Target, a bacterial four-helix bundle protein: MYKLYWNQHQHLPKAFRFTTGEQILNELTKCIRYSVQANLYGKSPEGILRALDLLLELSALLETVQSLLMLAWELKFLPHGALVTLTEQLGHVSRQATGWRKWFQGKALEVNLPVSSPSGCA

Starting design, a 64-residue minibinder: SEFESAAEFIKESNEPGDRFLEALLELAEALLEASGYEEGDPIYRKLKRFIDFLKRIIRERKAQ

Folding the sequences together gives this model.
């Protein structure tokens, strides 16, 4: 049993599994680059608007990761329970990215317009 | 005063970024565990290097 499965099917499932995994890793690598660049640009008032753009792109990369996780599950590379767990973790990452972008957005308004933040907003 | 506000603004930007990177590290570690990759697989080593690189970035930011 195990020898037949191992010899006949290992190359095909591994090839698809590796390609999908490499795509996910590539997107996560972009997330690091964008977050590091956002932090560097965010150190100065002149760079805050660029940091906002980078964090918006970061959120888009996370949506791509979600799609790739769904694809891995559809292709049977990822069990359902693992998809649920990874989707929850990805949701946490996405909420941190959104919070980080919104924090910069508020600071960009204060730097460009020396006015108080609007009251009553979330 | 505006330059002081900008300096404090930049200094405060580190915490949300640190939270994001820590969440990303947790995701990457969960992905490695869920993947079923073996140590001999090239993708396993790539994902491990990614995790180690991310840990280094987080450490360097906390040292600031």
């Amino acid at each position: 049993m195990y020898k037949l499965y191992w010899n006949q099917h290992q190359h095909l499932p591994k090839a698809f599994r590796f390609t999908t995994g490499e795509q996910i890793l590539n997107e996560l690598t972009k997330c690091i680059r964008y977050s590091v660049q956002a932090n560097l640009y965010g150190k100065s008032p002149e760079g805050i608007l660029r940091a906002l753009d980078l964090l918006l792109e970061l959120s888009a990369l996370l949506e791509t990761v979600q799609s790739l996780l769904m694809l891995a599950w559809e292709l049977k590379f990822l069990p359902h329970g693992a998809l649920v767990t990874l989707t929850e973790q990805l949701g946490h990452v996405s909420r941190q990215a959104t919070g980080w972008r919104k924090w910069f957005q508020g600071k960009a308004l204060e730097v460009n317009l020396p006015v108080s933040s609007p009251s009553g907003c979330a | 005063s505006e330059f002081e506000s900008a300096a404090e603004f930049i200094k405060e930007s580190n915490e949300p970024g640190d939270r994001f990177l820590e969440a990303l590290l947790e995701l990457a570690e969960a992905l490695l565990e869920a993947s079923g990759y073996e140590e001999g697989d090239p993708i396993y080593r790539k994902l491990k290097r990614f995790i180690d690189f991310l840990k280094r970035i987080i450490r360097e930011r906390k040292a600031q």

The site is mostly helical, spanning target residues from R17 to L62 and from F77 to K107. The binder meets it with two helices and the loop between them, and all mutations are in the binder. Structures and binding outcomes are predictions from modelled interfaces, not measurements.

In round 1, the predicted grip of the G17→F + L24→F + A34→M + I43→N variant neither tightens nor loosens. The larger residues on helix 1 fill out marginal contacts: F17 reaches target S35, V36, N39 and W100, F24 lies against target L28, C31, I32 and V93, and M34 meets target A82, T85 and L86. On helix 2, N43 trades target F18, G21 and E22 for L25. Gains and losses may cancel, and the starting design remains the current lead.

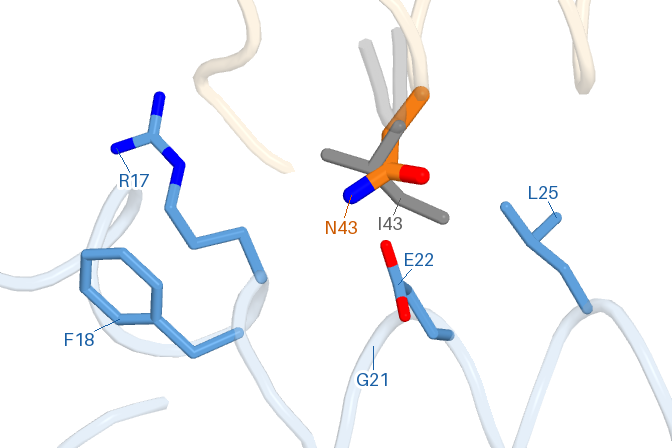
I43→N near target F18, G21, E22 and L25, with the old side chain gray, the new one orange and target residues blue. These views use one predicted model apiece and draw its polar contacts as dashes; the description keeps to bonds found in a majority of the models.

For round 2's S13→I + A23→Y variant, we'd expect binding on par with the current lead's. I13 settles against target N39 and W100, and Y23 adds target Q96 to alanine's partners, H92 and V93. Binder E12 loses its salt bridge to target K107, possibly offsetting the extra packing. Neither mutation is kept.

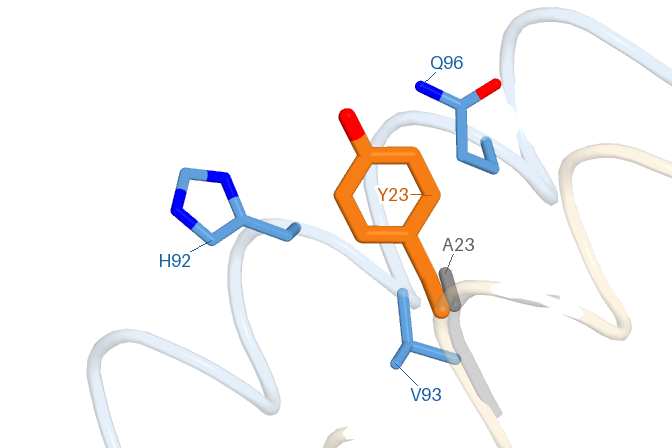
A23→Y with target H92, V93 and Q96.

Should I10→S + F20→N + Y37→E + I43→H be made, as in round 3, predicted recognition of the target deteriorates sharply. Binder F20 occupies a largely hydrophobic pocket formed by target S35, L58, V93, Q96, A97 and W100. The small, polar N20 hydrogen-bonds to S35 but packs only against W100. E37 gains a salt bridge to target R17, while S10 withdraws from target K43. The vacated pocket is the likeliest cost.

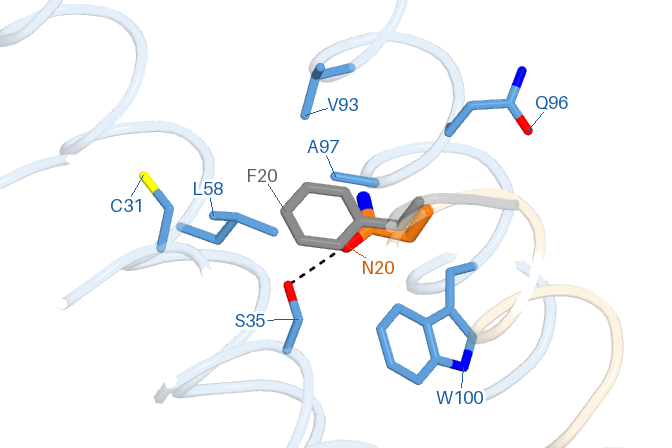
F20→N among target S35, L58, V93, Q96, A97 and W100.

Carrying F20→I + L27→Y, the modelled complex of round 4 appears far less stable than the current lead's. I20 is still hydrophobic but loses target S35 and V93, suggesting that a short, branched side chain cannot replace the flat ring. Y27 gains target L28, V65 and L86 while leaving V93, and its bulk may also contribute to the decline.

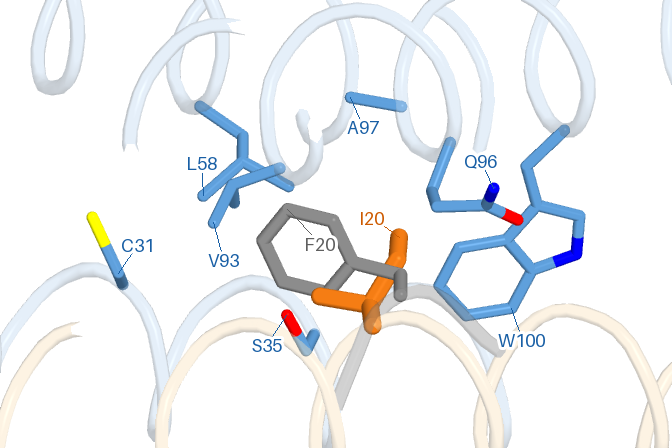
F20→I among target S35, L58, V93, A97 and W100.

In round 5, F3→Y + P16→N pushes predicted binding upward. Position 3 has no persistent target contact before or after. N16 keeps proline's contact with target W100 and gives up W103, which now hydrogen-bonds to binder E12, while binder L24 gains target C31. Removing proline may let helix 1 settle differently, although neither mutation is tested alone. This variant becomes the current lead.

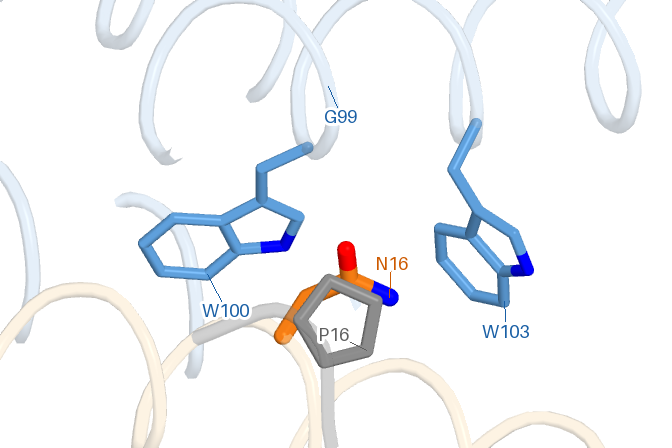
P16→N beside target G99, W100 and W103.

The modelled grip of round 6's E2→I + F9→Y + S13→N + A34→K variant tightens. Y9 leaves target S44 and I48 but still packs against G42, K43, W103 and K107, and it hydrogen-bonds to the G42 backbone. Where serine bonded only to target N39, N13 bonds to its side chain, its backbone and W100, and adds packing against F104. I2 stays off the interface, and position 34 shifts from target L86 to A82. The new hydrogen bonds plausibly explain the gain, and all four mutations enter the current lead.

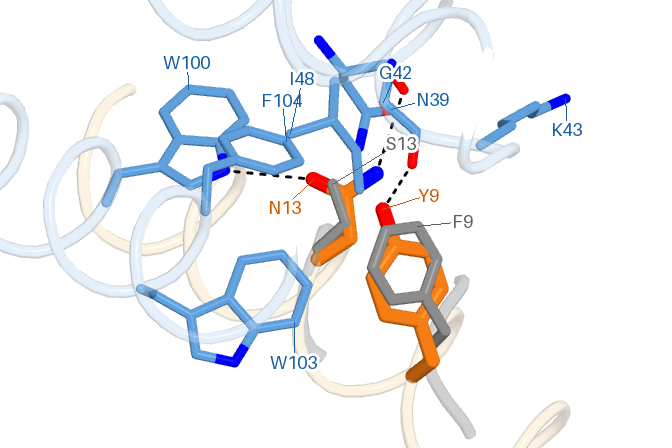
F9→Y and S13→N with target N39, G42, W100, W103 and F104.

For round 7's Y9→I + N13→M + F20→I + F53→Y variant, we'd expect weaker binding than the current lead's. I9 retains only target W103. M13 packs broadly, but its side chain cannot reproduce asparagine's hydrogen bonds. I20 again underfills its pocket, and position 53 lets go of target I32. Several of these losses could be responsible.

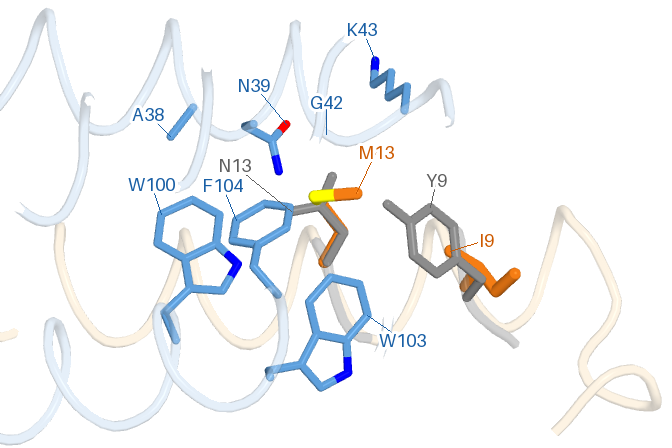
N13→M and Y9→I with target N39, G42, K43, W100 and W103.

Should G17→A + A30→L be made in round 8, recognition of the target is expected to continue unaltered. A17 rests on target N39 and W100, and L30 on target T85 and Q89, where the original residues hardly reach the surface. As in round 1, enlarging marginal residues adds contact without evident benefit, and the lead stands.

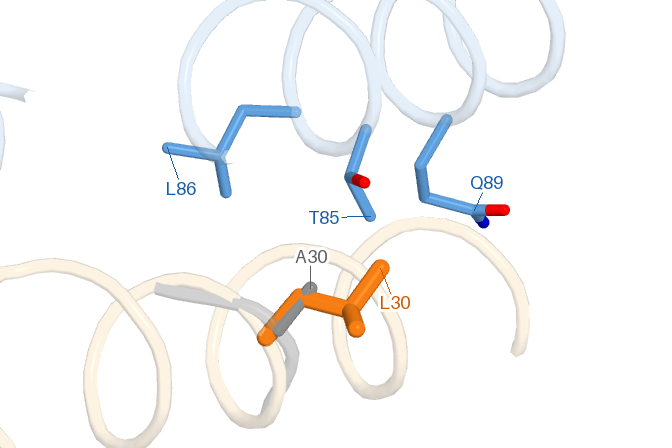
A30→L with target T85, L86 and Q89.

Carrying K11→R + I43→M, the round 9 complex is computed to be about as stable as the current lead's. Position 11 does not engage the target with either residue. M43 covers the same target F18, G21, E22 and L25 as isoleucine, consistent with an exchange of similar nonpolar side chains. Neither is carried forward.

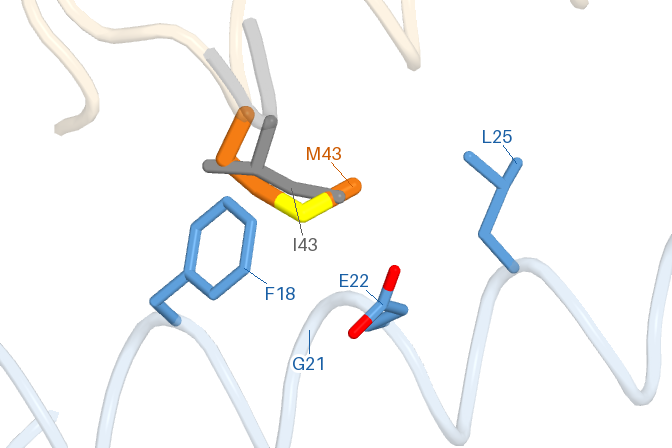
I43→M against target F18, G21, E22 and L25.

In round 10, Y9→K + N13→S + K34→R + L47→A pushes predicted binding downward. K9 abandons tyrosine's contacts for a salt bridge to target E110, and S13 is left touching only target W103. R34 gains a hydrogen bond to target T85, and A47 meets target L25. These additions seem a poor exchange for the bonds to target N39, G42 and W100.

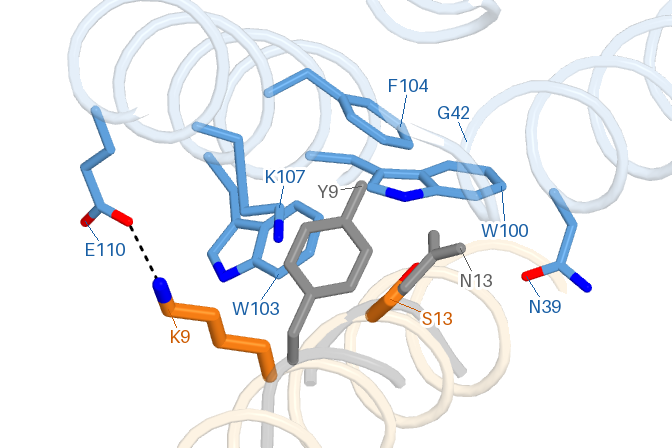
Y9→K and N13→S with target N39, G42, W100, W103 and E110.

The computed grip of round 11's L21→I + L24→V + L27→E + F53→L variant is essentially unchanged. I21 and V24 both meet target I32 as position 53 releases it. E27 loses target V93 but keeps Q89 and L90, adding L28 and a hydrogen bond to the L90 backbone. That bond may help a charged residue sit among nonpolar neighbours. The lead is retained.

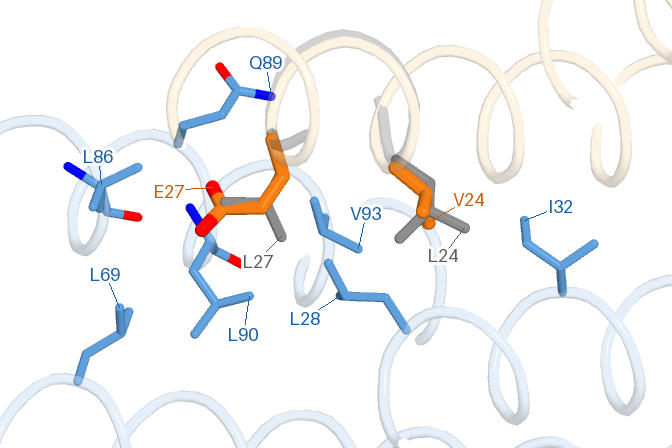
L27→E and L24→V with target L28, I32, Q89, L90 and V93.

For round 12's F20→H + L27→Y + K34→Y + F53→Y variant, we'd expect binding to fall below the current lead's. H20 hydrogen-bonds to target S35 and keeps L58, V93, A97 and W100, but loses C31 and Q96. Its smaller, more polar ring probably suits the pocket less well. Y27 again leaves target V93, Y34 moves to target T85 and L86, and Y53 leaves target I32.

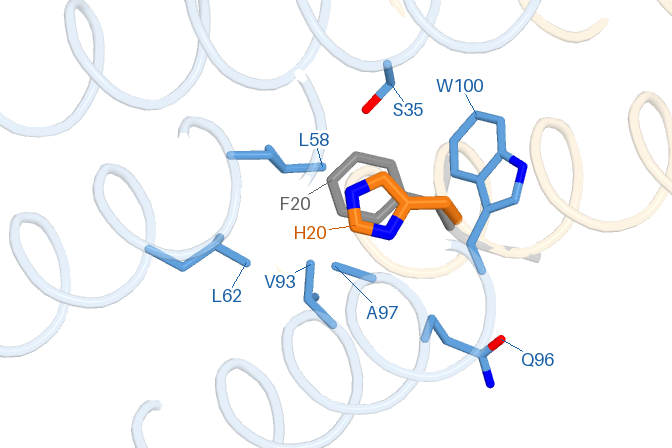
F20→H among target S35, L58, V93, A97 and W100.

Should E12→F + F20→R + L31→F + F50→M be made in round 13, modelled recognition deteriorates severely. R20 hydrogen-bonds to target S35 and N39 but leaves L58, V93 and A97, as might be expected of a charge in a nonpolar pocket. F12 cannot form glutamate's bond to target W103, and binder Y9 loses its bond to target G42. F31 adds target I24 and L69, while M50 keeps phenylalanine's partners, so the contacts point mainly to helix 1.

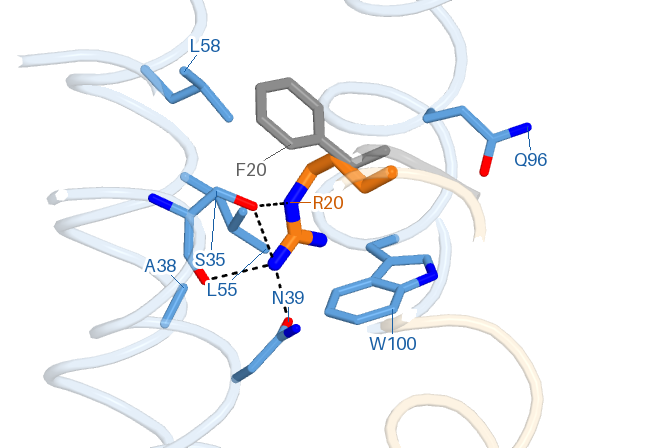
F20→R with target S35, N39, L55, L58, Q96 and W100.

Carrying E12→F + F20→Y + L24→Y + F50→Y, the modelled complex of round 14 appears much less stable than the current lead's. Y20 retains all of its pocket but target C31. Y24 hydrogen-bonds to the target L28 backbone, and Y50 bonds to target T29 while leaving L28. The bond from position 12 to target W103 is lost again. These modest shifts do not fully explain so large a drop, though burying hydroxyls in tight nonpolar spaces may be costly.

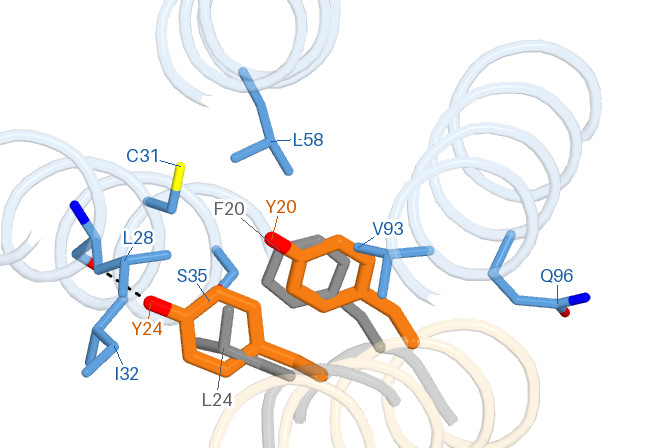
F20→Y and L24→Y with target L28, C31, I32, S35, L58 and V93.

In round 15, L21→I + F50→R pushes predicted binding steeply downward. Binder F50 covers target L25, L28, T29 and I32, whereas R50 leaves this patch for a salt bridge to E22 and a hydrogen bond to N26. I21 rests on target S35. Because L21→I is tolerated in round 11, the lost hydrophobic cover at position 50 is the probable cause.

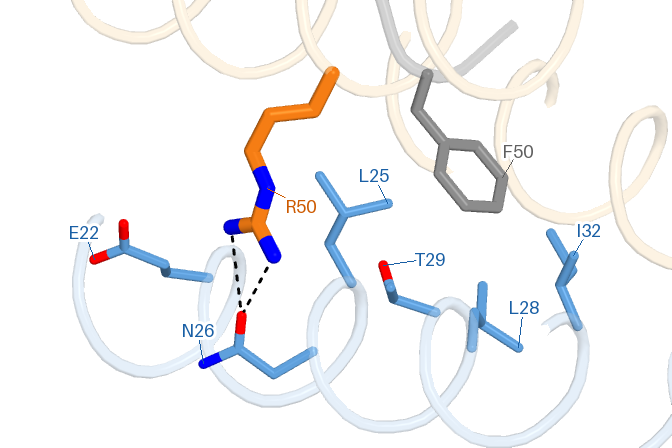
F50→R with target E22, L25, N26, L28, T29 and I32.

The predicted grip of round 16's N16→L + E26→R + L31→E + Y37→F variant holds about level. L16 adds target W103 to W100, position 26 still only grazes target Q89, and E31 loosens from target L86. F37 stays on target R17 but loses F18 and the hydrogen bond to the R17 backbone. The contacts given up appear dispensable in this combination, and the lead is unchanged.

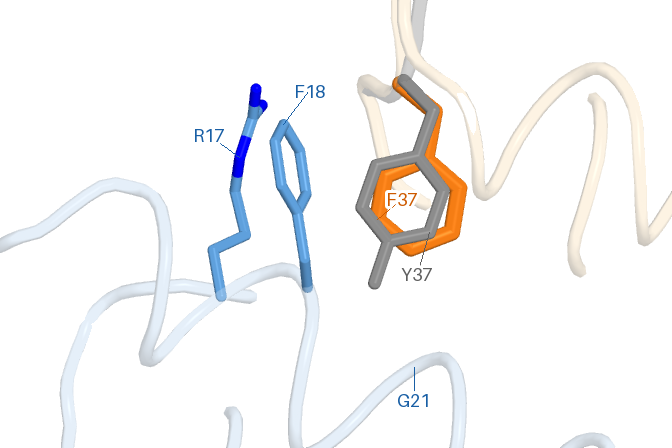
Y37→F with target R17, F18 and G21.

For round 17's E12→Q + A23→P + E26→K + L31→I variant, we'd expect weaker binding than the current lead's. Q12 disengages from target W103, and binder N13 loses packing against target N39 and F104. Positions 23, 26 and 31 keep their partners. Proline lacks the backbone NH that a helix needs, however, so P23 may distort helix 1.

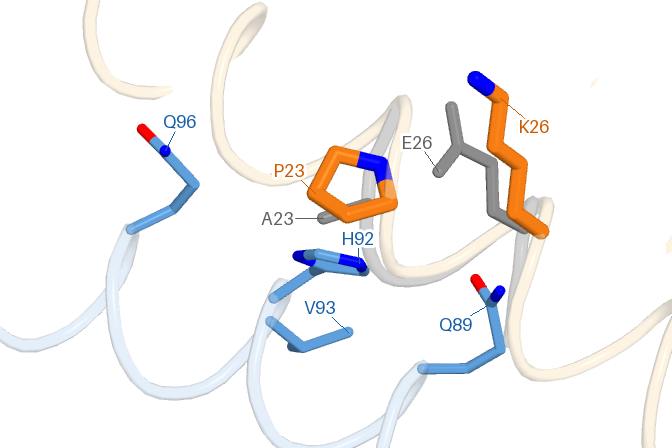
A23→P and E26→K with target Q89, H92, V93 and Q96.

Should G17→V + L21→Y + D41→F + I43→N be made in round 18, predicted recognition stays much the same. V17 contacts target N39 and W100, Y21 hydrogen-bonds to target S35, and F41 keeps aspartate's partner, target F18. N43 loses target G21, E22 and L25 but bonds to the F18 backbone. As in round 1, a polar residue seems acceptable here. None of these mutations is kept.

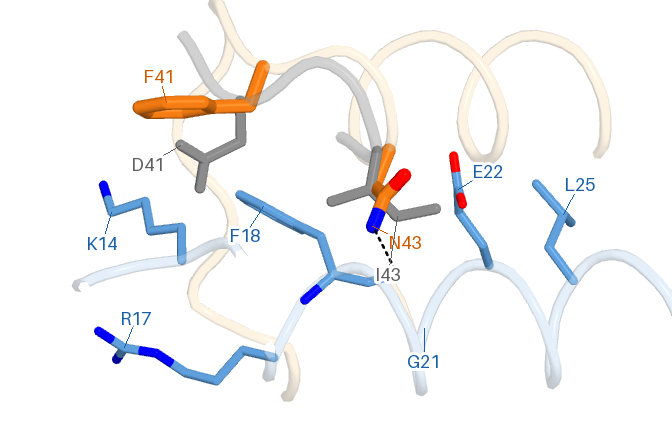
I43→N and D41→F with target F18, G21, E22 and L25.

Carrying Y9→T + N13→Q + K34→S + I43→N, the round 19 complex is predicted to be less stable than the current lead's. T9 no longer reaches target G42 or K43. The longer Q13 keeps the bond to the target N39 backbone but loses those to its side chain and to W100. S34 makes only glancing contact, and N43 retains only target F18. With I43→N tolerated earlier, positions 9 and 13 are the likelier source.

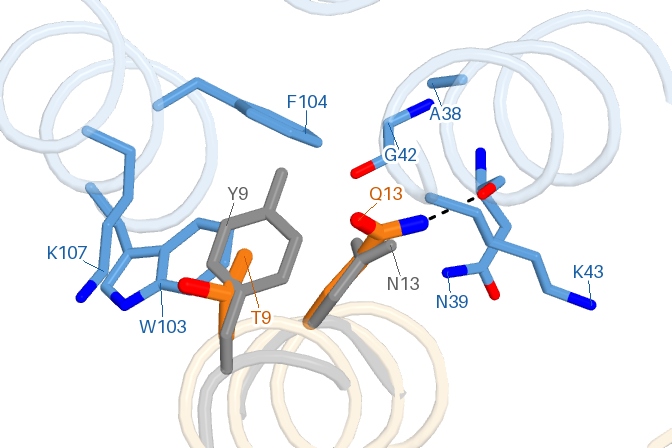
N13→Q and Y9→T with target N39, G42, K43, W103 and F104.

The best design overall is that of round 6, E2→I + F3→Y + F9→Y + S13→N + P16→N + A34→K relative to the start. It has a confidently modelled interface and is predicted to bind better than the starting design.

Final design: SIYESAAEYIKENNENGDRFLEALLELAEALLEKSGYEEGDPIYRKLKRFIDFLKRIIRERKAQ

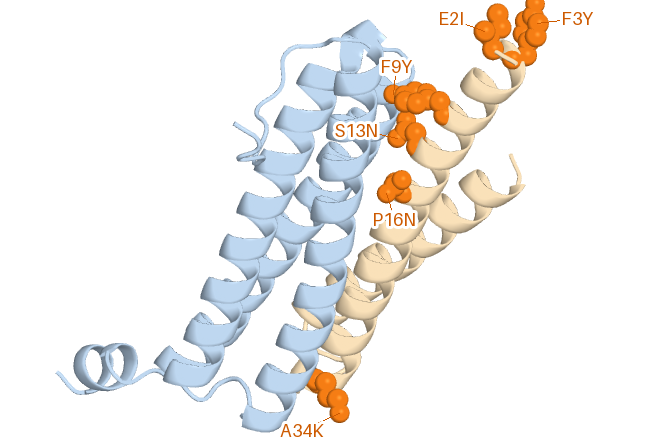
The final complex, with the target pale blue, the binder pale orange and side chains that differ from the start as orange spheres.

The predictions favor two hydrophobic anchors and a closely fitted polar cluster, with the caveat that no mutation is tested alone. Binder F20 fills the pocket around target L58, V93, A97 and W100, and binder F50 covers target L25, L28, T29 and I32. Every variant replacing either phenylalanine is predicted to bind more weakly. In the cluster, binder Y9 bonds to the target G42 backbone, E12 to target W103, and N13 to target N39 and W100. The length and hydrogen-bonding group of each side chain both seem to matter.

Binder positions 16, 17, 21, 27, 31, 37 and 43 accept some change, and added bulk at 17 or 30 brings no predicted gain. The models argue against putting charged or polar groups at the anchors, shrinking them, trading their packing for hydrogen bonds or salt bridges, and probably against proline in the middle of helix 1.